Target, a DUF4180 domain-containing protein from Cytophagales: MQVVLDSANINICYDPARKRLYQTWKGYLSVEEFIIAIDISLEYFRKHDINSILSDTTDQAVLAKEGSDYAARVTQEMVKLGLEKIAFVMPKSFFAKLAVEDYTRNTHGRMVGHFSTREEADNWLDKIN

Starting nanobody: QVQLVESGGGLVQAGGSLRLSCVVSGSVSRIVEWGWYRQAPGKQRELVAAILDAGGTYYVDSVKGRFTISKDNAKKTVYLQMNSLKPEDTADYFCNLLILGRGIYDVWGQGTQVTVSS

Predicted starting complex, target first:
């Protein structure tokens, strides 16, 4: 497990054995901070063999629509680079949950999973192999 | 340290109204979201209505037009006005806060029972 980014509101780790990025979101991020984190994740897709993302949004506060729209657009590039599945650990915030659900509708649903725990999310992503 | 006290539940006939209140006590950091949830016997707890600190609201479809969530920041209180009550609204109703610290953490009240008779 390699640390890609570690700040107060976002941690990103890379597991080369699983070909996976792990994103852990905490609290309130500005749209600019969110976009930077998404761009760093995309750069890792360009440099490494990655086929899955676990996005832990448990503690994420509501995000402006511009951010989630950007993430949906970047996801299309990640698919071209090998992304097969994205698992969300769902947020406590109802409004943040609505944002994740909107993202899922704008991304083909078979590639997106929603889970209560990181373990469930990891197990689902492990089925790619 | 942070406590939520719900009040205003009770027994009411179908078509009636109730107003639930939830008062926040203790020291709180920034509250970002308020919610009312309910749990009927044998069912999972579900969101009924939510309000952002900035004022945006959400209602589950089954209560739209009948229930209104509102808040009073000065009194640290959230309300649920419940009109045109139906027997299927019978449940324990729980107040919920989301508080911003390093991450998001939630606080729950003990609940107040609403029973709607036919």
């Amino acid at each position: 497990m390699q640390v890609v980014l570690d700040s107060a509101n976002i941690n990103i780790c890379y597991d080369p054995a699983r070909k996976r990025l792990y994103q852990t979101w905490k609290g309130y991020l500005s749209v600019e901070e969110f976009i930077i984190a998404i761009d760093i994740s995309l750069e890792y897709f360009r440099k490494h063999d990655i086929n899955s993302i676990l996005s832990d949004t448990t503690d994420q506060a509501v995000l402006a629509k511009e951010g989630s729209d950007y993430a949906a657009r970047v996801t299309q590039e990640m698919v071209k680079l090998g992304l097969e599945k994205i698992a969300f650990v769902m947020p406590k915030s109802f409004f943040a949950k609505l944002a994740v659900e909107d993202y899922t509708r704008n991304t083909h649903g078979r590639m997106v999973g929603h889970f209560s725990t990181r373990e469930e999310a990891d197990n689902w992503l492990d089925k790619i192999n | 340290q942070v406590q939520l006290v719900e009040s205003g539940g009770g027994l009411v006939q179908a078509g009636g109204s109730l107003r639930l209140s939830c008062v926040v006590s203790g020291s709180v950091s920034r509250i970002v979201e308020w919610g009312w949830y309910r749990q009927a016997p044998g069912k999972q707890r579900e969101l009924v209505a939510a309000i952002l600190d900035a004022g945006g609201t959400y209602y589950v479809d089954s209560v739209k037009g009948r229930f209104t969530i509102s808040k009073d920041n000065a009194k640290k209180t959230v309300y649920l006005q419940m009109n045109s009550l139906k027997p299927e609204d019978t449940a324990d109703y729980f107040c919920n806060l989301l508080i911003l610290g390093r991450g998001i953490y939630d606080v729950w009240g003990q609940g107040t029972q609403v029973t709607v008779s036919s």

The nanobody sits against a helix bearing target F94, F95 and L98, and reaches loops containing target G27, D59, K92 and S93. Numbering is sequential along each chain, with no antibody scheme. All complexes here are computer models, and the binding outcomes drawn from them are predictions, not measurements. Each step makes substitutions in the parent, the best binder so far.

## Step 1: positions 52 and 103

What do L52A in CDR2 and G103R in CDR3 do together?

Prediction: The pair outperforms the starting design in silico and becomes the parent. A52 still packs against target F95 but gives up target V62, and binder Y58 loses target L98. Where glycine only grazes target D59, R103 forms a salt bridge, despite the like charge of target K92 nearby. That bridge may help, but neither substitution is tested alone.

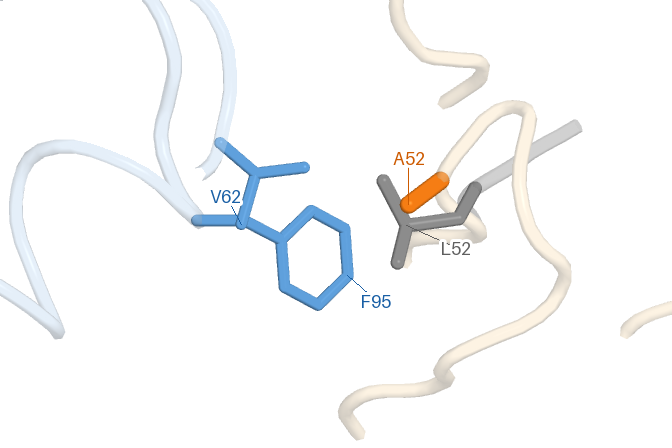
L52A beside target V62 and F95, with the old side chain gray, the new one orange and target residues blue. Only one of the repeated predictions is pictured each time, with dashes for its possible hydrogen bonds; the description keeps to bonds found in a majority of the models.

## Step 2: positions 30 and 104

How does the parent respond to R30W in CDR1 with I104R in CDR3?

Prediction: Binding is predicted to be far weaker, and no reliable pose emerges. In the parent, R30 rests on target Y28, while I104 packs against target D59 and K92 and hydrogen-bonds to them through its backbone. Another positive charge near K92 could be unfavorable, as could tryptophan's bulk.

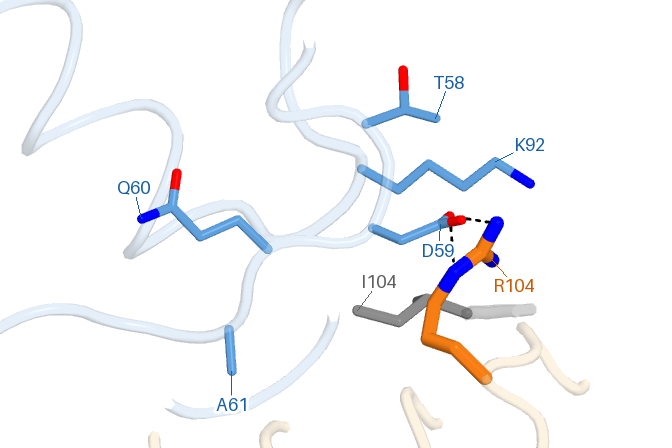
I104R with target D59, Q60, A61 and K92.

## Step 3: positions 33 and 100

What follows from E33L in CDR1 and L100D in CDR3?

Prediction: The variant scores far below the parent and cannot be placed with confidence. E33 hydrogen-bonds to target S93 and the backbone of target F94 and F95, which a leucine side chain cannot do. Aspartate, meanwhile, puts a charge where L100 packs on target G27 and Y28. Either could be responsible.

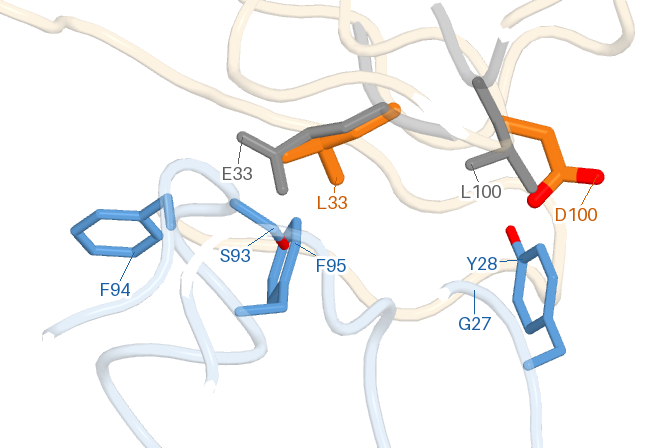
E33L and L100D laid onto the parent's pose, near target G27, Y28 and S93 to F95.

## Step 4: positions 30 and 52

What about R30L in CDR1 with A52S in CDR2?

Prediction: The pair is predicted to be neutral, so the parent stays. Leucine takes over arginine's packing on target Y28, suggesting that this contact needs no charge. Serine, small like alanine, keeps touching target F95.

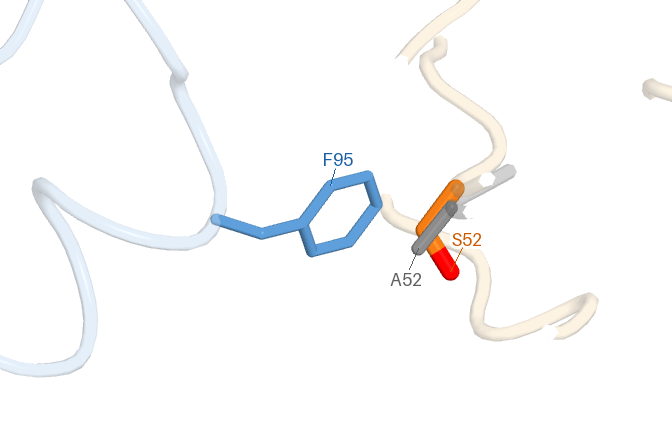
A52S next to target F95.

## Step 5: positions 33 and 58

How do E33F and the CDR2 substitution Y58N fare?

Prediction: They are predicted to be severely damaging, leaving the pose uncertain. Phenylalanine cannot reproduce the hydrogen bonds of E33, and asparagine lacks the ring that Y58 lays against target F94 and F95. Their separate costs are unknown.

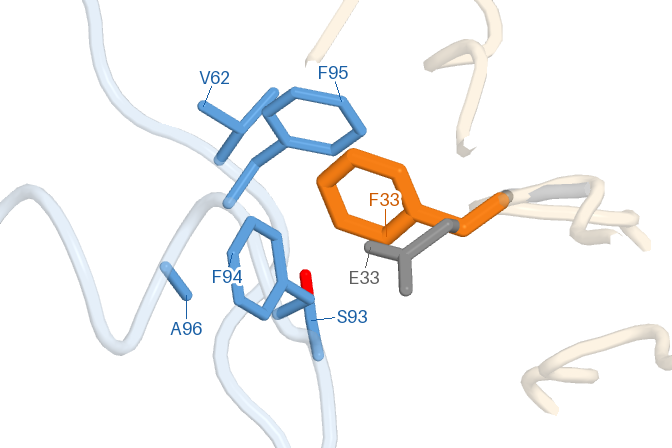
E33F laid onto the parent's pose, near target V62 and S93 to A96.

## Step 6: position 100

What does L100F do alone?

Prediction: It scores about level with the parent and is not kept. The ring packs on target G27, but both this position and binder V32 lose contact with target Y28. A larger hydrophobic side chain apparently fits without adding anything.

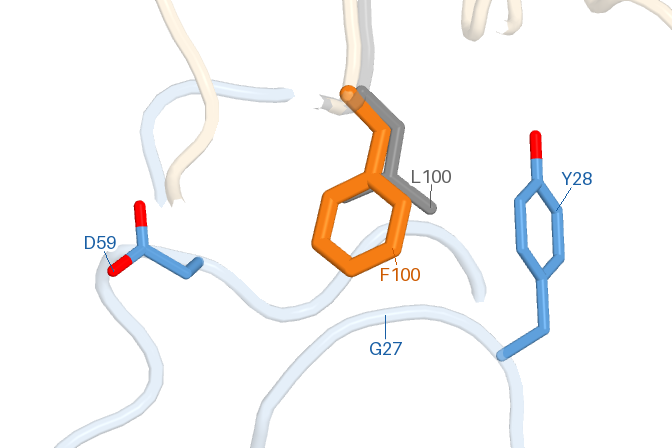
L100F with target G27, Y28 and D59.

## Step 7: position 31

How does I31L in CDR1 compare?

Prediction: Predicted binding is essentially unchanged, and the parent stands. I31 only brushes target Y28, and leucine makes no lasting contact. Binder V32 also leaves that tyrosine, suggesting that these contacts matter little.

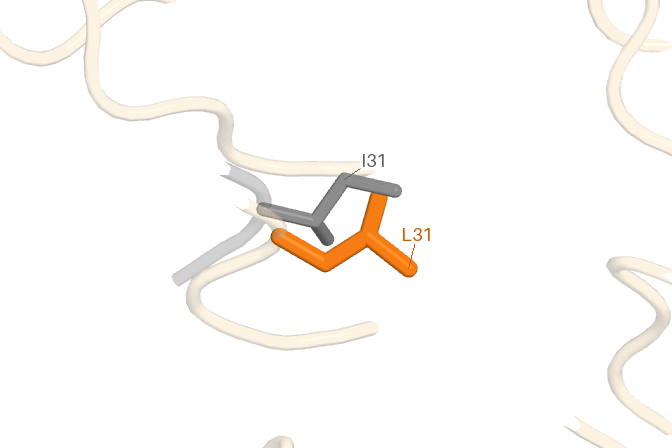
L31 in place of I31 (I31L), with no target residue close enough to draw.

## Step 8: position 98

What happens with L98P in the binder's CDR3?

Prediction: The variant underperforms badly in silico, with no dependable pose. Binder L98 packs against target S93. Proline shortens that reach, removes a backbone NH and restricts the chain, so it may also distort the base of CDR3.

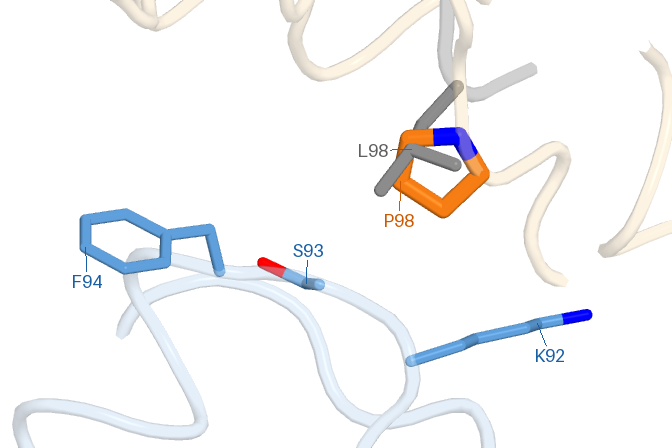
Binder L98P beside target K92, S93 and F94.

## Step 9: position 32

What is the effect of V32T in CDR1?

Prediction: It is predicted to be tolerated, without displacing the parent. Threonine is similar in shape but more polar, and lacks valine's packing on target Y28 and A61. Binder E33 loses its bond to the target F95 backbone but keeps the rest. The lost contacts seem dispensable.

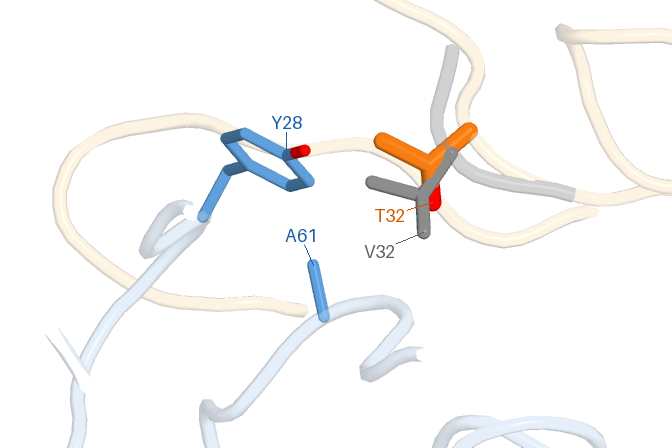
V32T with target Y28 and A61.

## Step 10: positions 30 and 104

Where do R30Y and I104N leave the design?

Prediction: It scores far below the parent. Y30 fails to hold target Y28, which binder V32 and L100 also lose. N104 keeps its backbone bonds and adds one to the backbone of target D59, but stops packing on target K92, which binder L98 now touches. Binder R103 no longer packs on D59. The extra bond may be poor compensation for lost packing, though the blame cannot be divided.

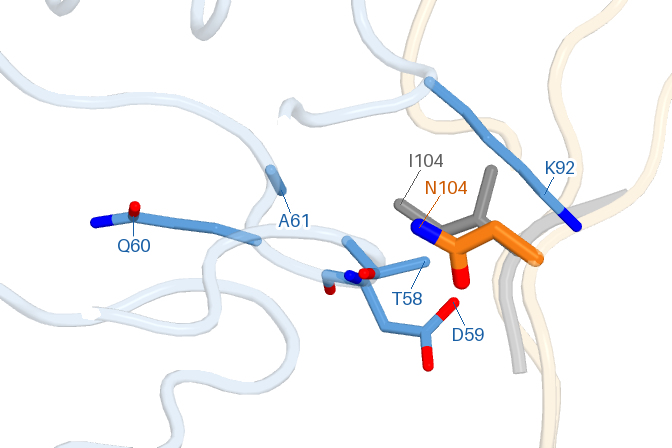
I104N with target D59, Q60, A61 and K92.

## Step 11: positions 31 and 53

What comes of I31V with the CDR2 substitution D53E?

Prediction: The result is predicted to be neutral, and neither is retained. Both positions merely skim target Y28 before and after these conservative substitutions. Binder V32 again loses that tyrosine at no evident cost.

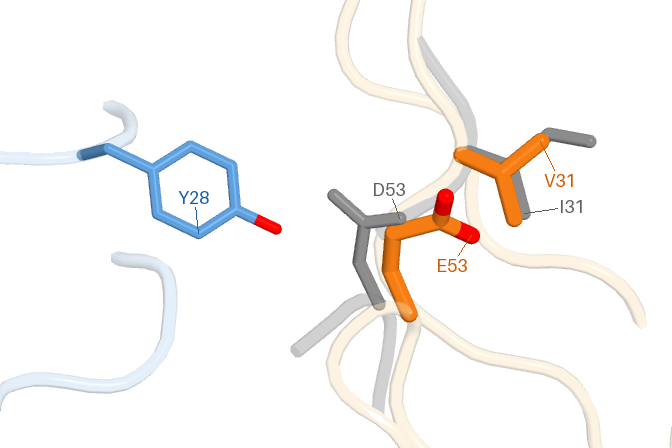
I31V and D53E near target Y28.

## Step 12: position 100

How does L100V perform?

Prediction: Predicted binding is much weaker. Valine loses leucine's packing on target G27 and Y28, although binder I104 gains contact with target Q60 and A61. Since phenylalanine is tolerated, the short, branched valine probably lacks the reach needed here.

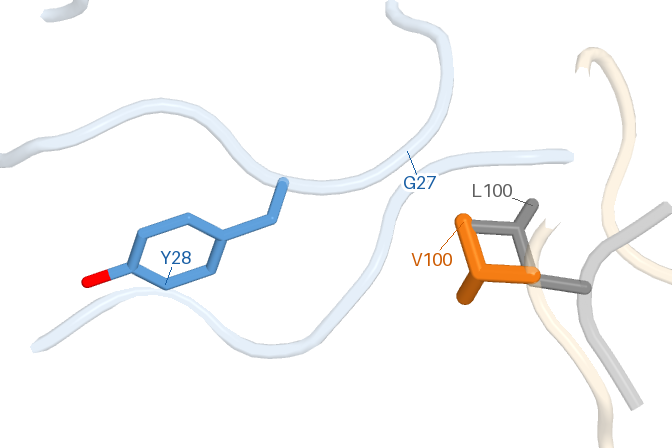
L100V with target G27 and Y28.

## Step 13: position 56

What does G56R in CDR2 change?

Prediction: It is predicted to be beneficial and joins the parent. Glycine hardly reaches target F95, whereas arginine packs against it. A long side chain ending in a flat, charged group suits an aromatic ring, which plausibly explains the gain from this lone substitution.

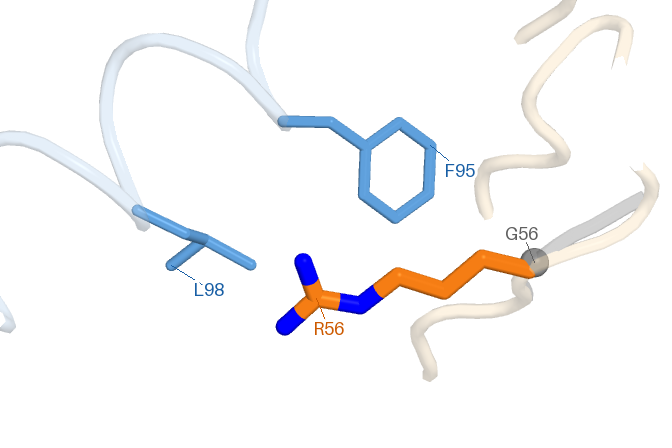
G56R with target F95 and L98.

## Step 14: positions 100 and 102

How do L100Y and R102D, both in CDR3, work out?

Prediction: The variant scores above the parent, and both are carried forward. Y100 keeps target G27 and Y28 and extends to target K26. R102 has no stable contact, while D102 lightly touches K26, whose charge it complements. Binder R103 now lies near K26 instead of target K92. Wider packing or better charge balance could account for the gain.

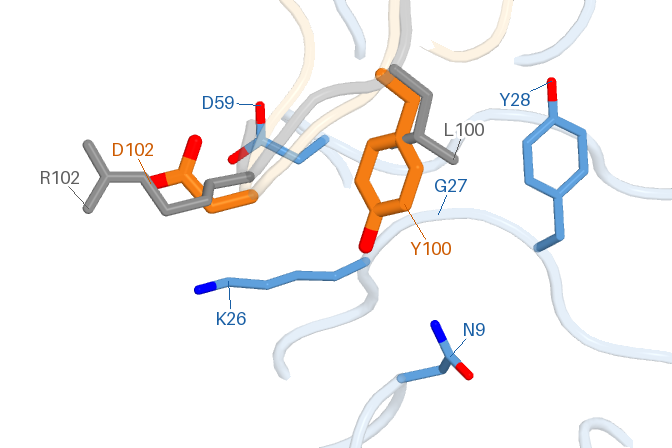
L100Y and R102D with target N9, K26, G27, Y28 and D59.

## Step 15: position 98

What does the binder substitution L98N bring?

Prediction: It underperforms the parent in silico. Leucine's packing on target S93 gives way to glancing contact with S93 and target K92, and binder R103 is again near the like-charged K92. The shorter, polar asparagine seems to fill this space less well.

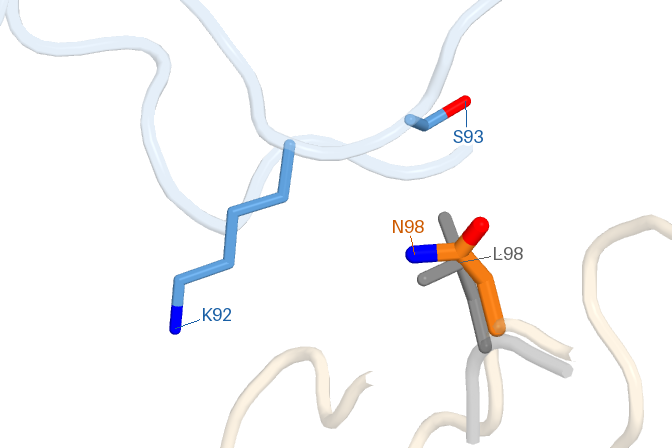
Binder L98N beside target K92 and S93.

## Step 16: positions 33 and 50

What results from E33M with A50L in CDR2?

Prediction: The pair is predicted to be strongly deleterious, and the model finds no convincing pose. Methionine has glutamate's reach without its carboxylate for bonding to target S93 and F94. Leucine may also crowd target F95, which already touches the small A50.

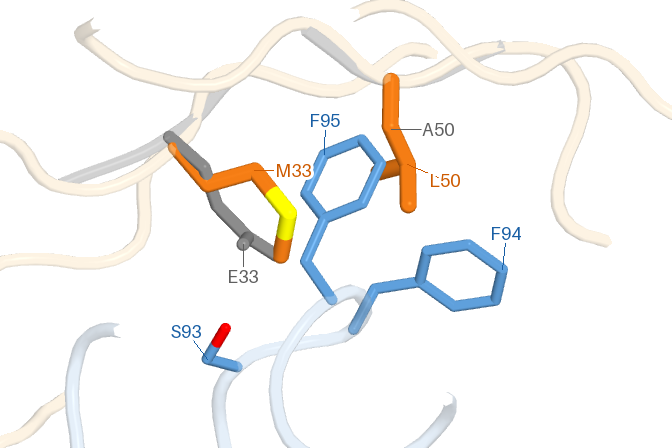
E33M and A50L laid onto the parent's pose, near target S93, F94 and F95.

## Step 17: position 104

How does I104L measure up?

Prediction: It performs much like the parent in silico and is not adopted. Leucine preserves the backbone bonds and packing with target D59 and K92, consistent with its similar size and hydrophobicity. It adds target A61, and binder R30 gains a hydrogen bond to target Y28, with no clear benefit.

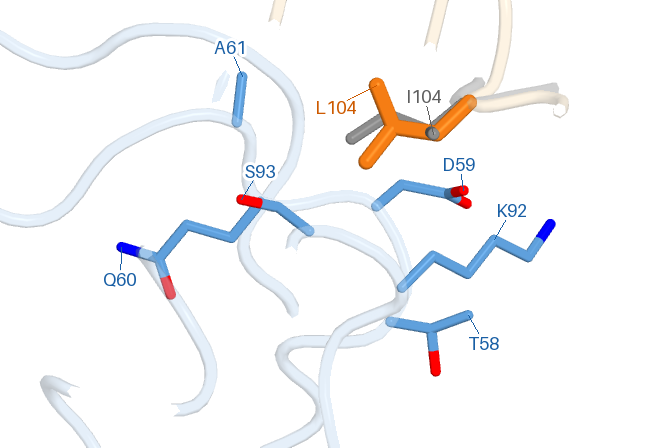
I104L with target D59, Q60, A61 and K92.

## Step 18: positions 33 and 58

What do E33K and Y58V do together?

Prediction: Binding is predicted to be far weaker, with no trustworthy pose. Lysine reverses the charge of E33 and cannot accept hydrogen bonds from the target backbone. Valine removes the ring that meets target F94 and F95. Either loss might suffice.

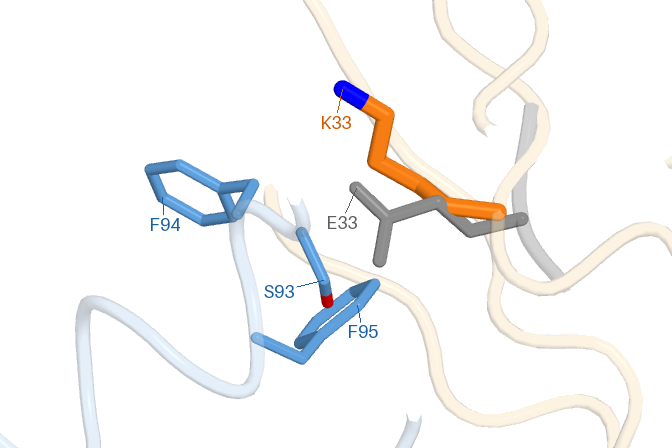
E33K laid onto the parent's pose, near target S93, F94 and F95.

## The resulting design

The best design carries L52A, G56R, L100Y, R102D and G103R. It scores far above the start, and its modelled interface is moderately confident.

Final sequence: QVQLVESGGGLVQAGGSLRLSCVVSGSVSRIVEWGWYRQAPGKQRELVAAIADAGRTYYVDSVKGRFTISKDNAKKTVYLQMNSLKPEDTADYFCNLLIYGDRIYDVWGQGTQVTVSS

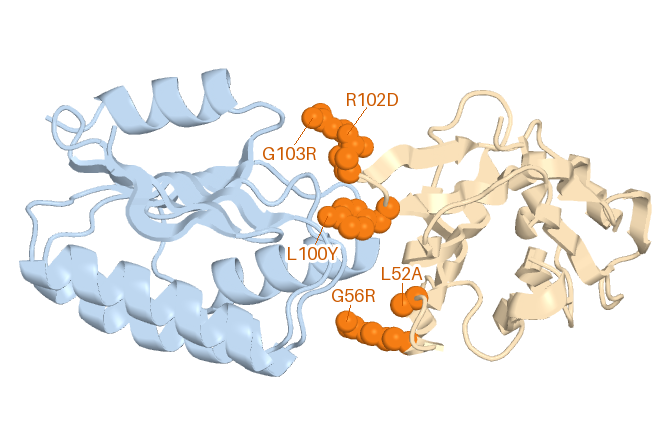
The final complex, with the target pale blue, the binder pale orange and the substituted side chains as orange spheres.

## What this target wants

The predictions favor enclosing target F94 and F95 with binder L47, small residues at 50 and 52, arginine at 56 and an aromatic at 58. Binder E33 supplies hydrogen bonds to target S93 and the F94 backbone. Every variant replacing it fares far worse, although each carries a second substitution.

In CDR3, the predictions favor leucine at 98 against target S93, a long hydrophobic or aromatic residue at 100 against target G27, and isoleucine or leucine at 104 beside target D59 and K92. R103 near target D59 and D102 near target K26 each arrive in a favorable pair, so their own contributions are uncertain. Binder positions 31, 32 and 53 accept conservative substitutions.

The clearest things to avoid in these models are proline or asparagine at binder 98 and valine at 100. Replacing E33 or Y58, enlarging A50, or putting a polar residue at 104 also looks risky, on evidence from paired substitutions only.